Interviewer: The site on this target, an HTH tetR-type domain-containing protein from Bacillota, mixes greasy helical surfaces with acidic side chains. How can a minibinder cover the former while satisfying the latter?

The target sequence is: MARGRNPEQTRQKILDVAEKLFLEKGYDDTSIQDIINGLGGMTKGVIYHHFHSKFDILQTLMADAGESTTFSEWQGDNGLEKLQNSLKESINAHKKQSIGYSAAVALRSPRILGEQYLQVFEEYTPEIAKIVQEGIQDGSIRTEFPEEVAELTLITMNLWLGFQISVLTEAEARRKMQFFKQLFEGIGVPLITDELLEDSYKLFALLKKG

The starting binder is: HKVNWTNEEIKMRLQSIIGKIAIALQAGISLEERFEEIWAELKEVIQAIEGDDPEIRRLLNEAVRQMLLFKNYLKSR

Co-folded model of the target and the binder:
């Protein structure tokens, strides 16, 4: 007799099996019966006791994205560190296997690429420029060109490296990142540290081995 | 509020969502806020899908997969 069956444990088992199937087989290609089969010994009625639909399962999985109290503040003791940590955040996000960089490039829609280009300049660049200004004020960044530095950051990382990563070899990607490190040092904004450069090499190795 | 999008509009919106996920992770800025905005958009698209278009199925599978990976990154950091 199964003693100590915890409704929360059962609910979590359903979520774990469903997420695995959504990731491996595809959300639209996963049926409730597939989830039942993956649970081994549960009935359809048990699943519907916990979840109204497959979409309800998906919404529950998405609600588990983490605590809202750790949102969006830039991490770092000064402007330069905040920019360096943002780049580290991007590298760490992509080191997780199967995170989506190549999928966006593989779509190869000129309209989508144009939307991303505009989004960079309209949405992301202004936020970076505020941090560059913060670094000027706290002394961690010396430049007369805060807006241009912010633009250059995304032009190099997103538009030049990012959009081309699917067609670059690992060696070519390493060479671009080395050039970017030298470029930013030359303009007085050492955005790319030796540690970040090495982290980028590990990322390129992962992305190019599949 | 059911949206009356054509299949071509749904495909374009799914492609845009995949692109938005990629650029958010690439920029590494305001990731929680970007996640919520993109998820809200994806929910609207999922609810608008009718029929069984094979390209929409492929794009939906990919958009949800990318969104789950994004969620898992946020949960794990």
């Amino acid at each position: 007799m199964a003693r100590g069956r915890n409704p929360e444990q059962t609910r979590q088992k359903i979520l774990d099996v469903a997420e695995k199937l959504f990731l491996e087989k595809g959300y639209d290609d996963t049926s409730i019966q597939d989830i039942i089969n993956g649970l081994g010994g549960m009935t359809k009625g048990v699943i519907y006791h916990h979840f109204h639909s497959k979409f309800d399962i998906l919404q529950t999985l998405m609600a588990d994205a983490g605590e809202s109290t750790t949102f969006s503040e830039w991490q770092g003791d000064n402007g330069l560190e905040k920019l360096q940590n943002s780049l580290k955040e991007s590298i760490n996000a992509h080191k997780k296997q199967s995170i989506g960089y190549s999928a966006a490039v593989a779509l190869r829609s000129p309209r989508i690429l144009g939307e991303q280009y505009l989004q960079v300049f309209e949405e992301y660049t202004p936020e970076i420029a505020k941090i560059v200004q913060e670094g000027i004020q706290d002394g961690s960044i010396r430049t007369e060109f805060p807006e241009e530095v912010a633009e250059l950051t995304l032009i190099t990382m997103n538009l030049w490296l990012g959009f081309q990563i699917s067609v670059l070899t690992e060696a070519e990607a390493r060479r671009k990142m080395q050039f970017f490190k030298q470029l930013f040092e030359g303009i007085g904004v050492p955005l790319i540290t030796d540690e970040l450069l090495e982290d980028s090499y590990k990322l390129f190795a992962l992305l190019k081995k599949g | 509020h059911k949206v009356n999008w054509t299949n071509e509009e749904i495909k374009m919106r799914l492609q845009s969502i995949i692109g938005k996920i990629a650029i958010a992770l690439q920029a590494g800025i305001s990731l929680e806020e970007r996640f919520e905005e993109i998820w809200a958009e994806l929910k609207e698209v999922i609810q608008a899908i009718e029929g069984d278009d094979p390209e929409i199925r492929r794009l939906l599978n990919e958009a949800v997969r990318q969104m789950l990976l994004f969620k898992n990154y946020l949960k794990s950091r």

Designer: It needs nonpolar and polar groups in matching places along its three helices. Every structure and binding effect here is computed, not measured.

Interviewer: Start with E32Q, E62K and Q66N together. Binder Glu32 rests on target Phe71, Glu62 grazes target Ala103, and Gln66 hydrogen-bonds to the backbone of target Gly100. Would they help or hurt the interaction?

Designer: Neither, really, in the prediction. Gln32 skims target Ser68 and its surroundings, Lys62 brushes target Tyr101, and Asn66 trades the hydrogen bond for contact with target Ile99. Individual effects could be small or could cancel. The starting binder remains the parent sequence, which changes only when a mutant improves on it.

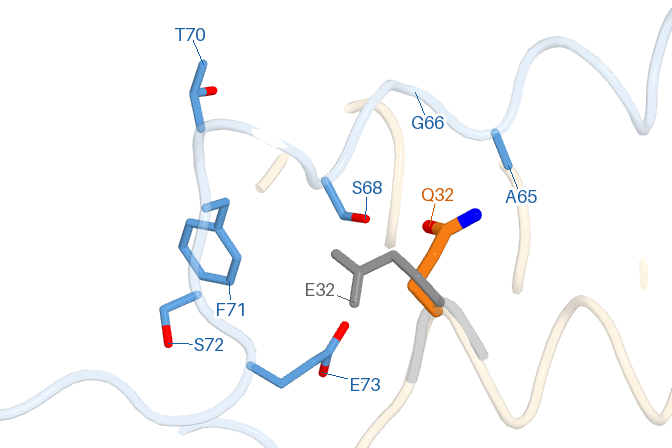
E32Q near target Ser68, Phe71 and Glu73, with the old side chain gray, the new one orange and target residues blue. These views use one predicted model apiece and draw its polar contacts as dashes; a bond that most other predictions lack is treated as absent in the text.

Interviewer: Take K43V, Q66R and L68Q. Binder Lys43 lies against target Phe55 and Gln59, Gln66 bonds to target Gly100, and Leu68 nestles among target Glu19, Phe22, Leu23, Leu61 and Met62. Does this mutant bind more tightly than the parent sequence?

Designer: No, it is predicted to bind far less tightly, and it has no reliable placement on the target. Putting polar glutamine in a mostly greasy pocket is a plausible cause, but the other mutations may share the blame.

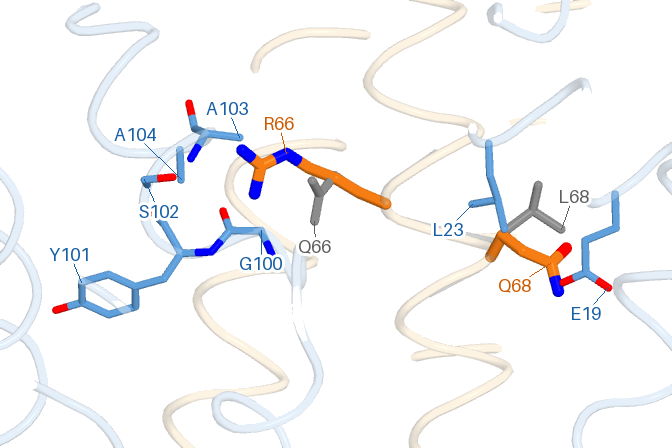
L68Q and Q66R, laid onto the parent's pose, near target Glu19, Leu23, Gly100 and Ala103.

Interviewer: Binder Lys71 forms a salt bridge with target Glu19 and touches Met62 and Ala65. Is binding stronger or weaker with K71R?

Designer: Neither; about equal, as modelled. Arginine bridges to target Glu19 and Asp64 and bonds to the Leu61 backbone. Binder Leu68 and Leu74 lose some contact, which may offset that.

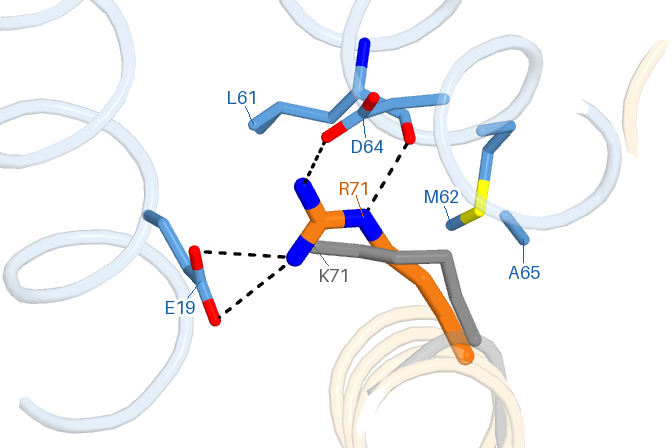
K71R beside target Glu19, Leu61 and Asp64.

Interviewer: Q66H alone replaces the glutamine bonded to target Gly100. Tell me plainly whether it helps or harms binding.

Designer: It helps predicted binding, and this mutant becomes the parent sequence. His66 sits against target Ser102 and Ala103, hydrogen-bonding to the serine and the alanine's backbone. Binder Ala22 also gains contact with target Ala103 and Ala104, though some contacts elsewhere go. The rigid ring probably supplies both a packing surface and well-placed polar atoms.

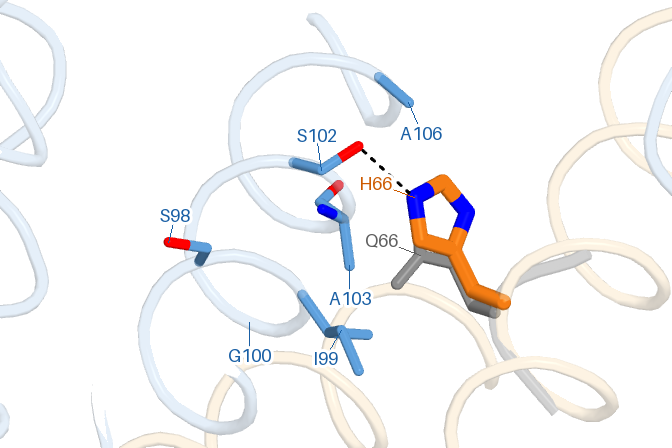
Q66H beside target Gly100, Ser102 and Ala103.

Interviewer: Binder Arg65 leans on target Leu23. Does R65F improve affinity?

Designer: No, computed affinity is steady. Phenylalanine meets the same leucine, suggesting that arginine's hydrocarbon stem already does that job.

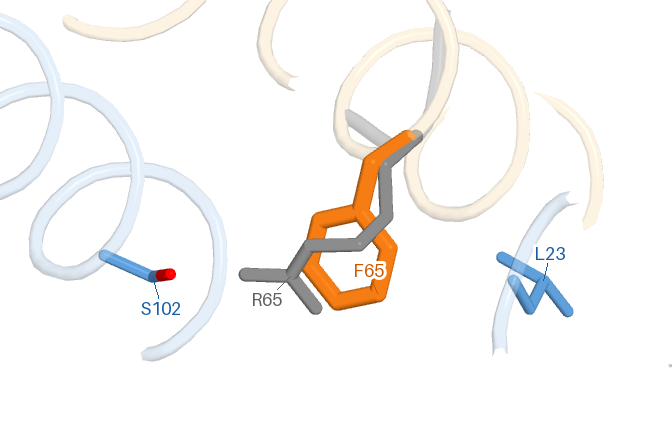
R65F near target Leu23 and Ser102.

Interviewer: Consider G19L, W39Y and L68R. Binder Gly19 lightly touches target Leu107 and Leu113, Trp39 covers target Leu58, Gln59 and Met62, and Leu68 fills its pocket by target Phe22. Do these mutations disrupt association?

Designer: Yes, predicted association is severely disrupted, with no trustworthy bound arrangement. Burying arginine's charge could explain it, consistent with the earlier mutant carrying glutamine there. Neither mutant isolates position 68, however.

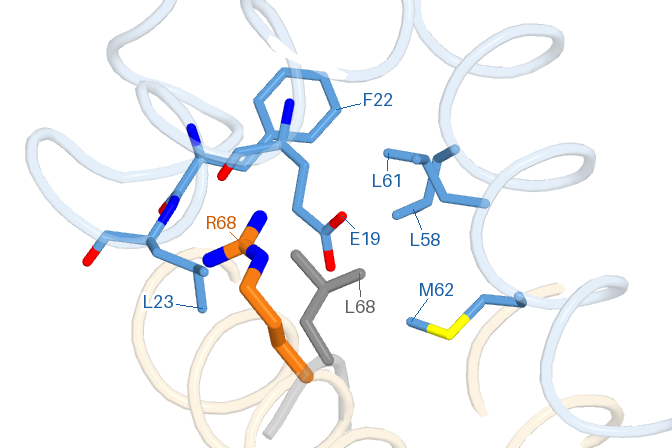
L68R, laid onto the parent's pose, among target Phe22, Leu23, Leu61 and Met62.

Interviewer: Binder Glu62 now contacts target Ala106. Would E62Q help or hurt?

Designer: Neither, really, by the prediction. Glutamine keeps that contact, so the charge seems unimportant here.

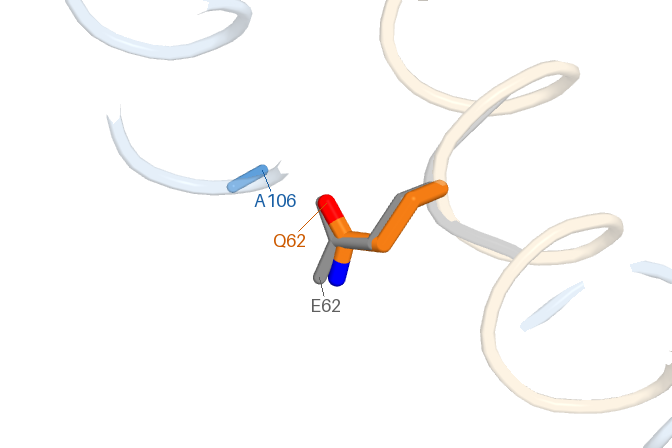
E62Q beside target Ala106.

Interviewer: Binder Leu74 has no consistent target partner in the parent sequence. Does the L74I mutant bind more tightly?

Designer: No, less tightly, as modelled. Isoleucine finds no steady partner either, and contacts shift along the binder's first helix. Branching near the backbone suits helices less well, which might matter, but the local contacts don't explain the loss.

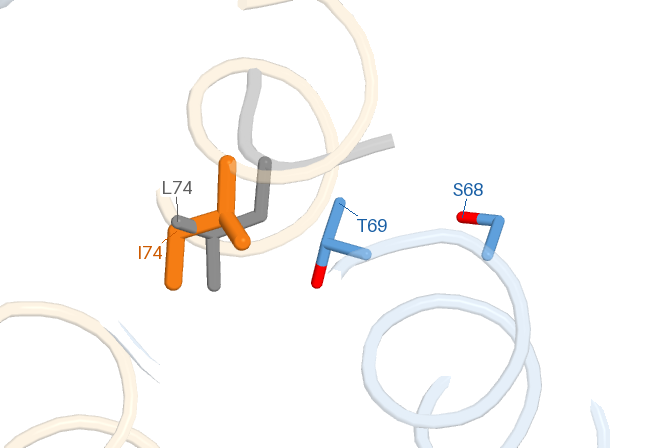
L74I near target Ser68 and Thr69.

Interviewer: Binder Glu32 now hydrogen-bonds to target Ser68. Pick the word for binding with E32N: stronger or weaker?

Designer: Neither; the prediction is about equal. Asparagine preserves the bond, so a shorter, neutral group apparently suffices.

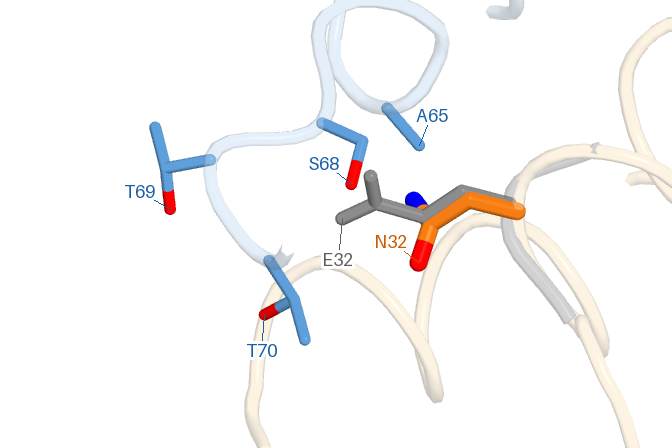
E32N near target Ala65 and Ser68.

Interviewer: Binder Leu25 touches target Lys96, Ile99 and Gly100, with a backbone hydrogen bond to Lys96. Plainly, does L25A help or harm?

Designer: Neither, really, for computed binding. Alanine loses target Gly100 but keeps the other partners and the bond. Leucine's extra bulk seems dispensable.

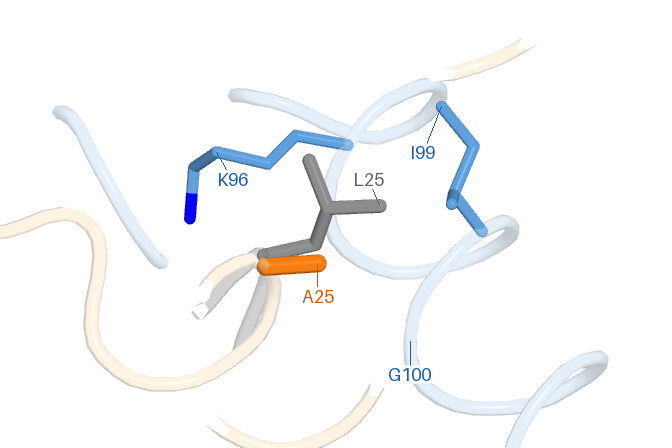
L25A beside target Lys96, Ile99 and Gly100.

Interviewer: Binder Ile46 presses against target Phe55. Can you tell me whether I46M improves affinity?

Designer: No, expected affinity holds steady. Methionine also reaches target Tyr27 and Leu58, but binder Gln47 loses touch with target Phe55, perhaps an even trade.

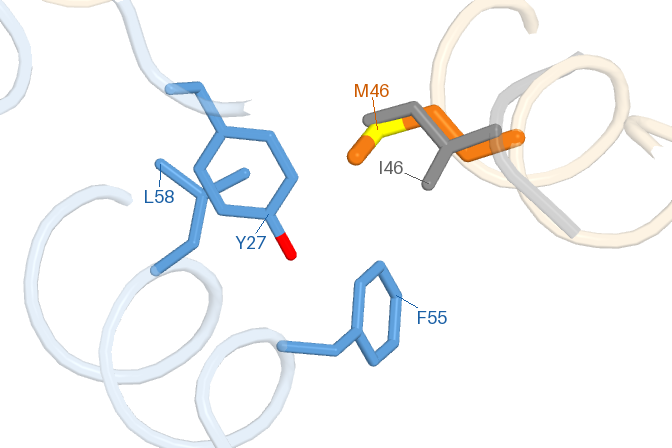
I46M among target Tyr27, Phe55 and Leu58.

Interviewer: Binder Gln15 lies along target Leu107 and Ile112. Does Q15K disrupt association?

Designer: No, predicted association is unaffected. Lysine touches the same residues, probably through its hydrocarbon stem.

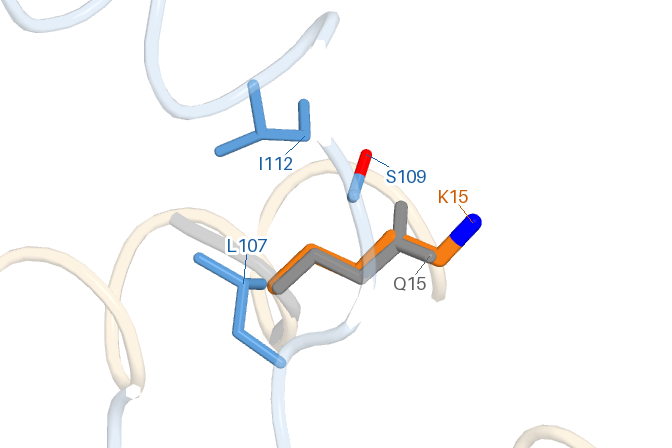
Q15K beside target Leu107 and Ile112.

Interviewer: Binder Asn61 sits against target Gly26 and Asp28, hydrogen-bonding to Asp29 and the backbones of Tyr27 and Asp28. Would N61L help or hurt?

Designer: Hurt, and badly, in the prediction. Leucine retains only the contact with target Gly26. Its size is similar, but its side chain cannot hydrogen-bond, so it likely leaves those polar groups unsatisfied. Asn61 stays.

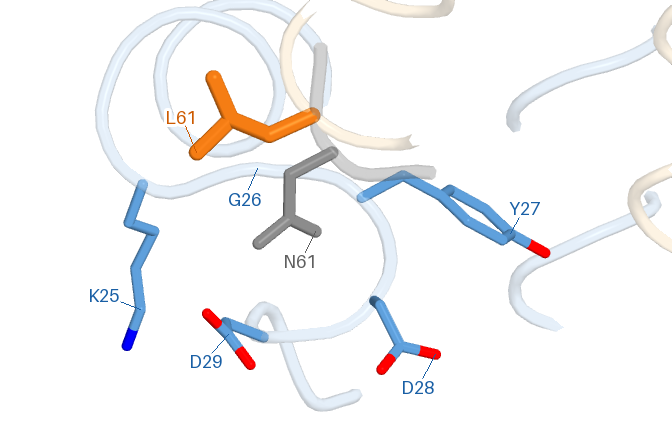
N61L beside target Gly26, Tyr27, Asp28 and Asp29.

Interviewer: Take A27V, I29M and K71R. Binder Ala27 touches target Tyr124, Ile29 touches target Ile128, and Lys71 pairs with target Glu19 while resting on Met62, Asp64 and Ala65. Does this mutant bind more tightly than the parent sequence?

Designer: Yes, more tightly, as predicted, and it becomes the parent sequence. Val27 stays on target Tyr124, while Met29 spreads across target Trp74, Tyr124, Glu127 and Ile128. Arg71 bridges to target Glu19 and Asp64 and bonds to the backbones of Leu61 and Asp64. K71R alone makes little difference in the starting binder, so fuller packing around the aromatic residues may contribute, but no single mutation can take the credit.

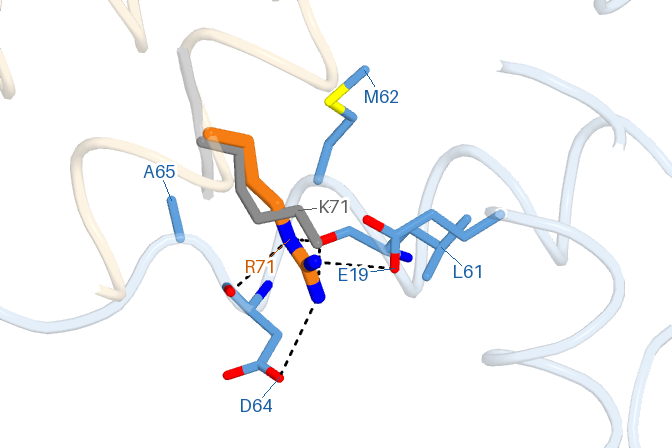
K71R among target Glu19, Leu61, Asp64 and Ala65.

Interviewer: Binder Gly19 only skims target Leu107, Leu113 and Gln116. Is binding stronger or weaker with G19A?

Designer: Neither; computed binding is about equal. Alanine settles against target Leu113 and Gln116. There seems to be room for a methyl group, but little reward.

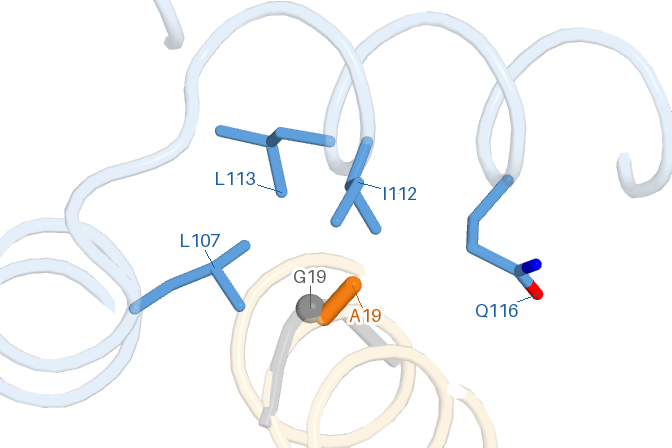
G19A near target Leu107, Leu113 and Gln116.

Interviewer: Binder Lys43 still contacts target Phe55 and Gln59. Tell me plainly whether K43R helps or harms.

Designer: Neither, really, in the prediction. Arginine keeps target Phe55 and loses Gln59. Either long side chain can apparently cover the ring.

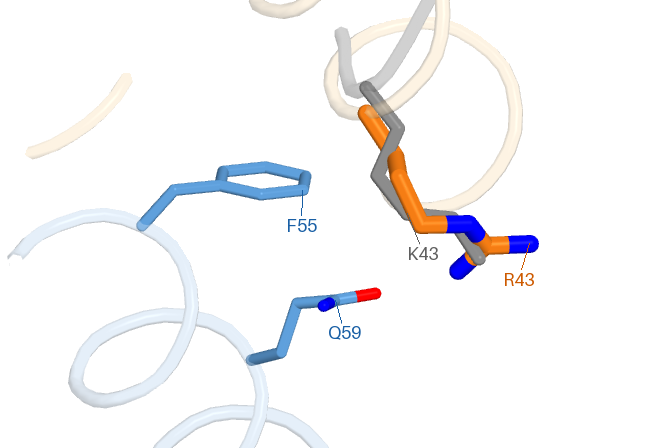
K43R beside target Phe55 and Gln59.

Interviewer: Which sequence comes out best overall?

Designer: The one carrying A27V, I29M, Q66H and K71R. It is predicted to bind better than the start, with a confidently modelled interface.

Its sequence is: HKVNWTNEEIKMRLQSIIGKIAIALQVGMSLEERFEEIWAELKEVIQAIEGDDPEIRRLLNEAVRHMLLFRNYLKSR

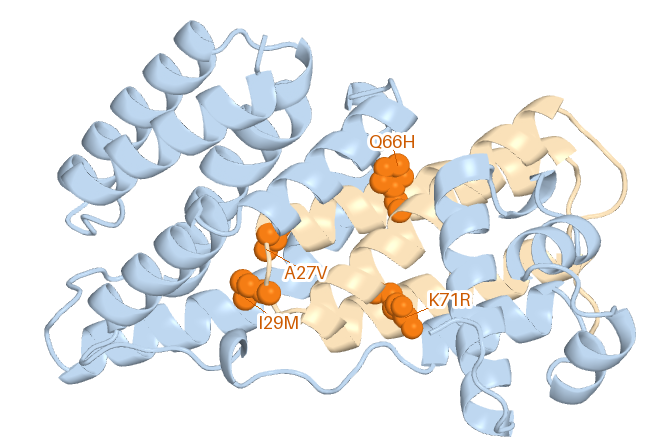
The whole final complex, with the target pale blue, the binder pale orange and side chains that differ from the start as orange spheres.

Interviewer: What does this target want from a binder?

Designer: The predictions most clearly favor well-placed hydrogen-bonding side chains on the binder's third helix: asparagine at 61, facing target Tyr27 through Asp29, and histidine at 66, facing target Ser102 and Ala103. As a set, they also favor binder Val27 and Met29 on the patch around target Tyr124, with Arg71 reaching target Glu19 and Asp64. Binder Leu68 and Trp39 cover the greasy surface around target Met62 and look worth keeping, though that evidence comes from combined mutations.

Binder positions 15, 25, 32, 46, 62 and 65 tolerate their single mutations, as do 19 with alanine and 43 with arginine, and extra contacts alone promise no gain. The predictions argue against a nonpolar side chain at 61, isoleucine at 74 and, less certainly, polar or charged side chains at 68.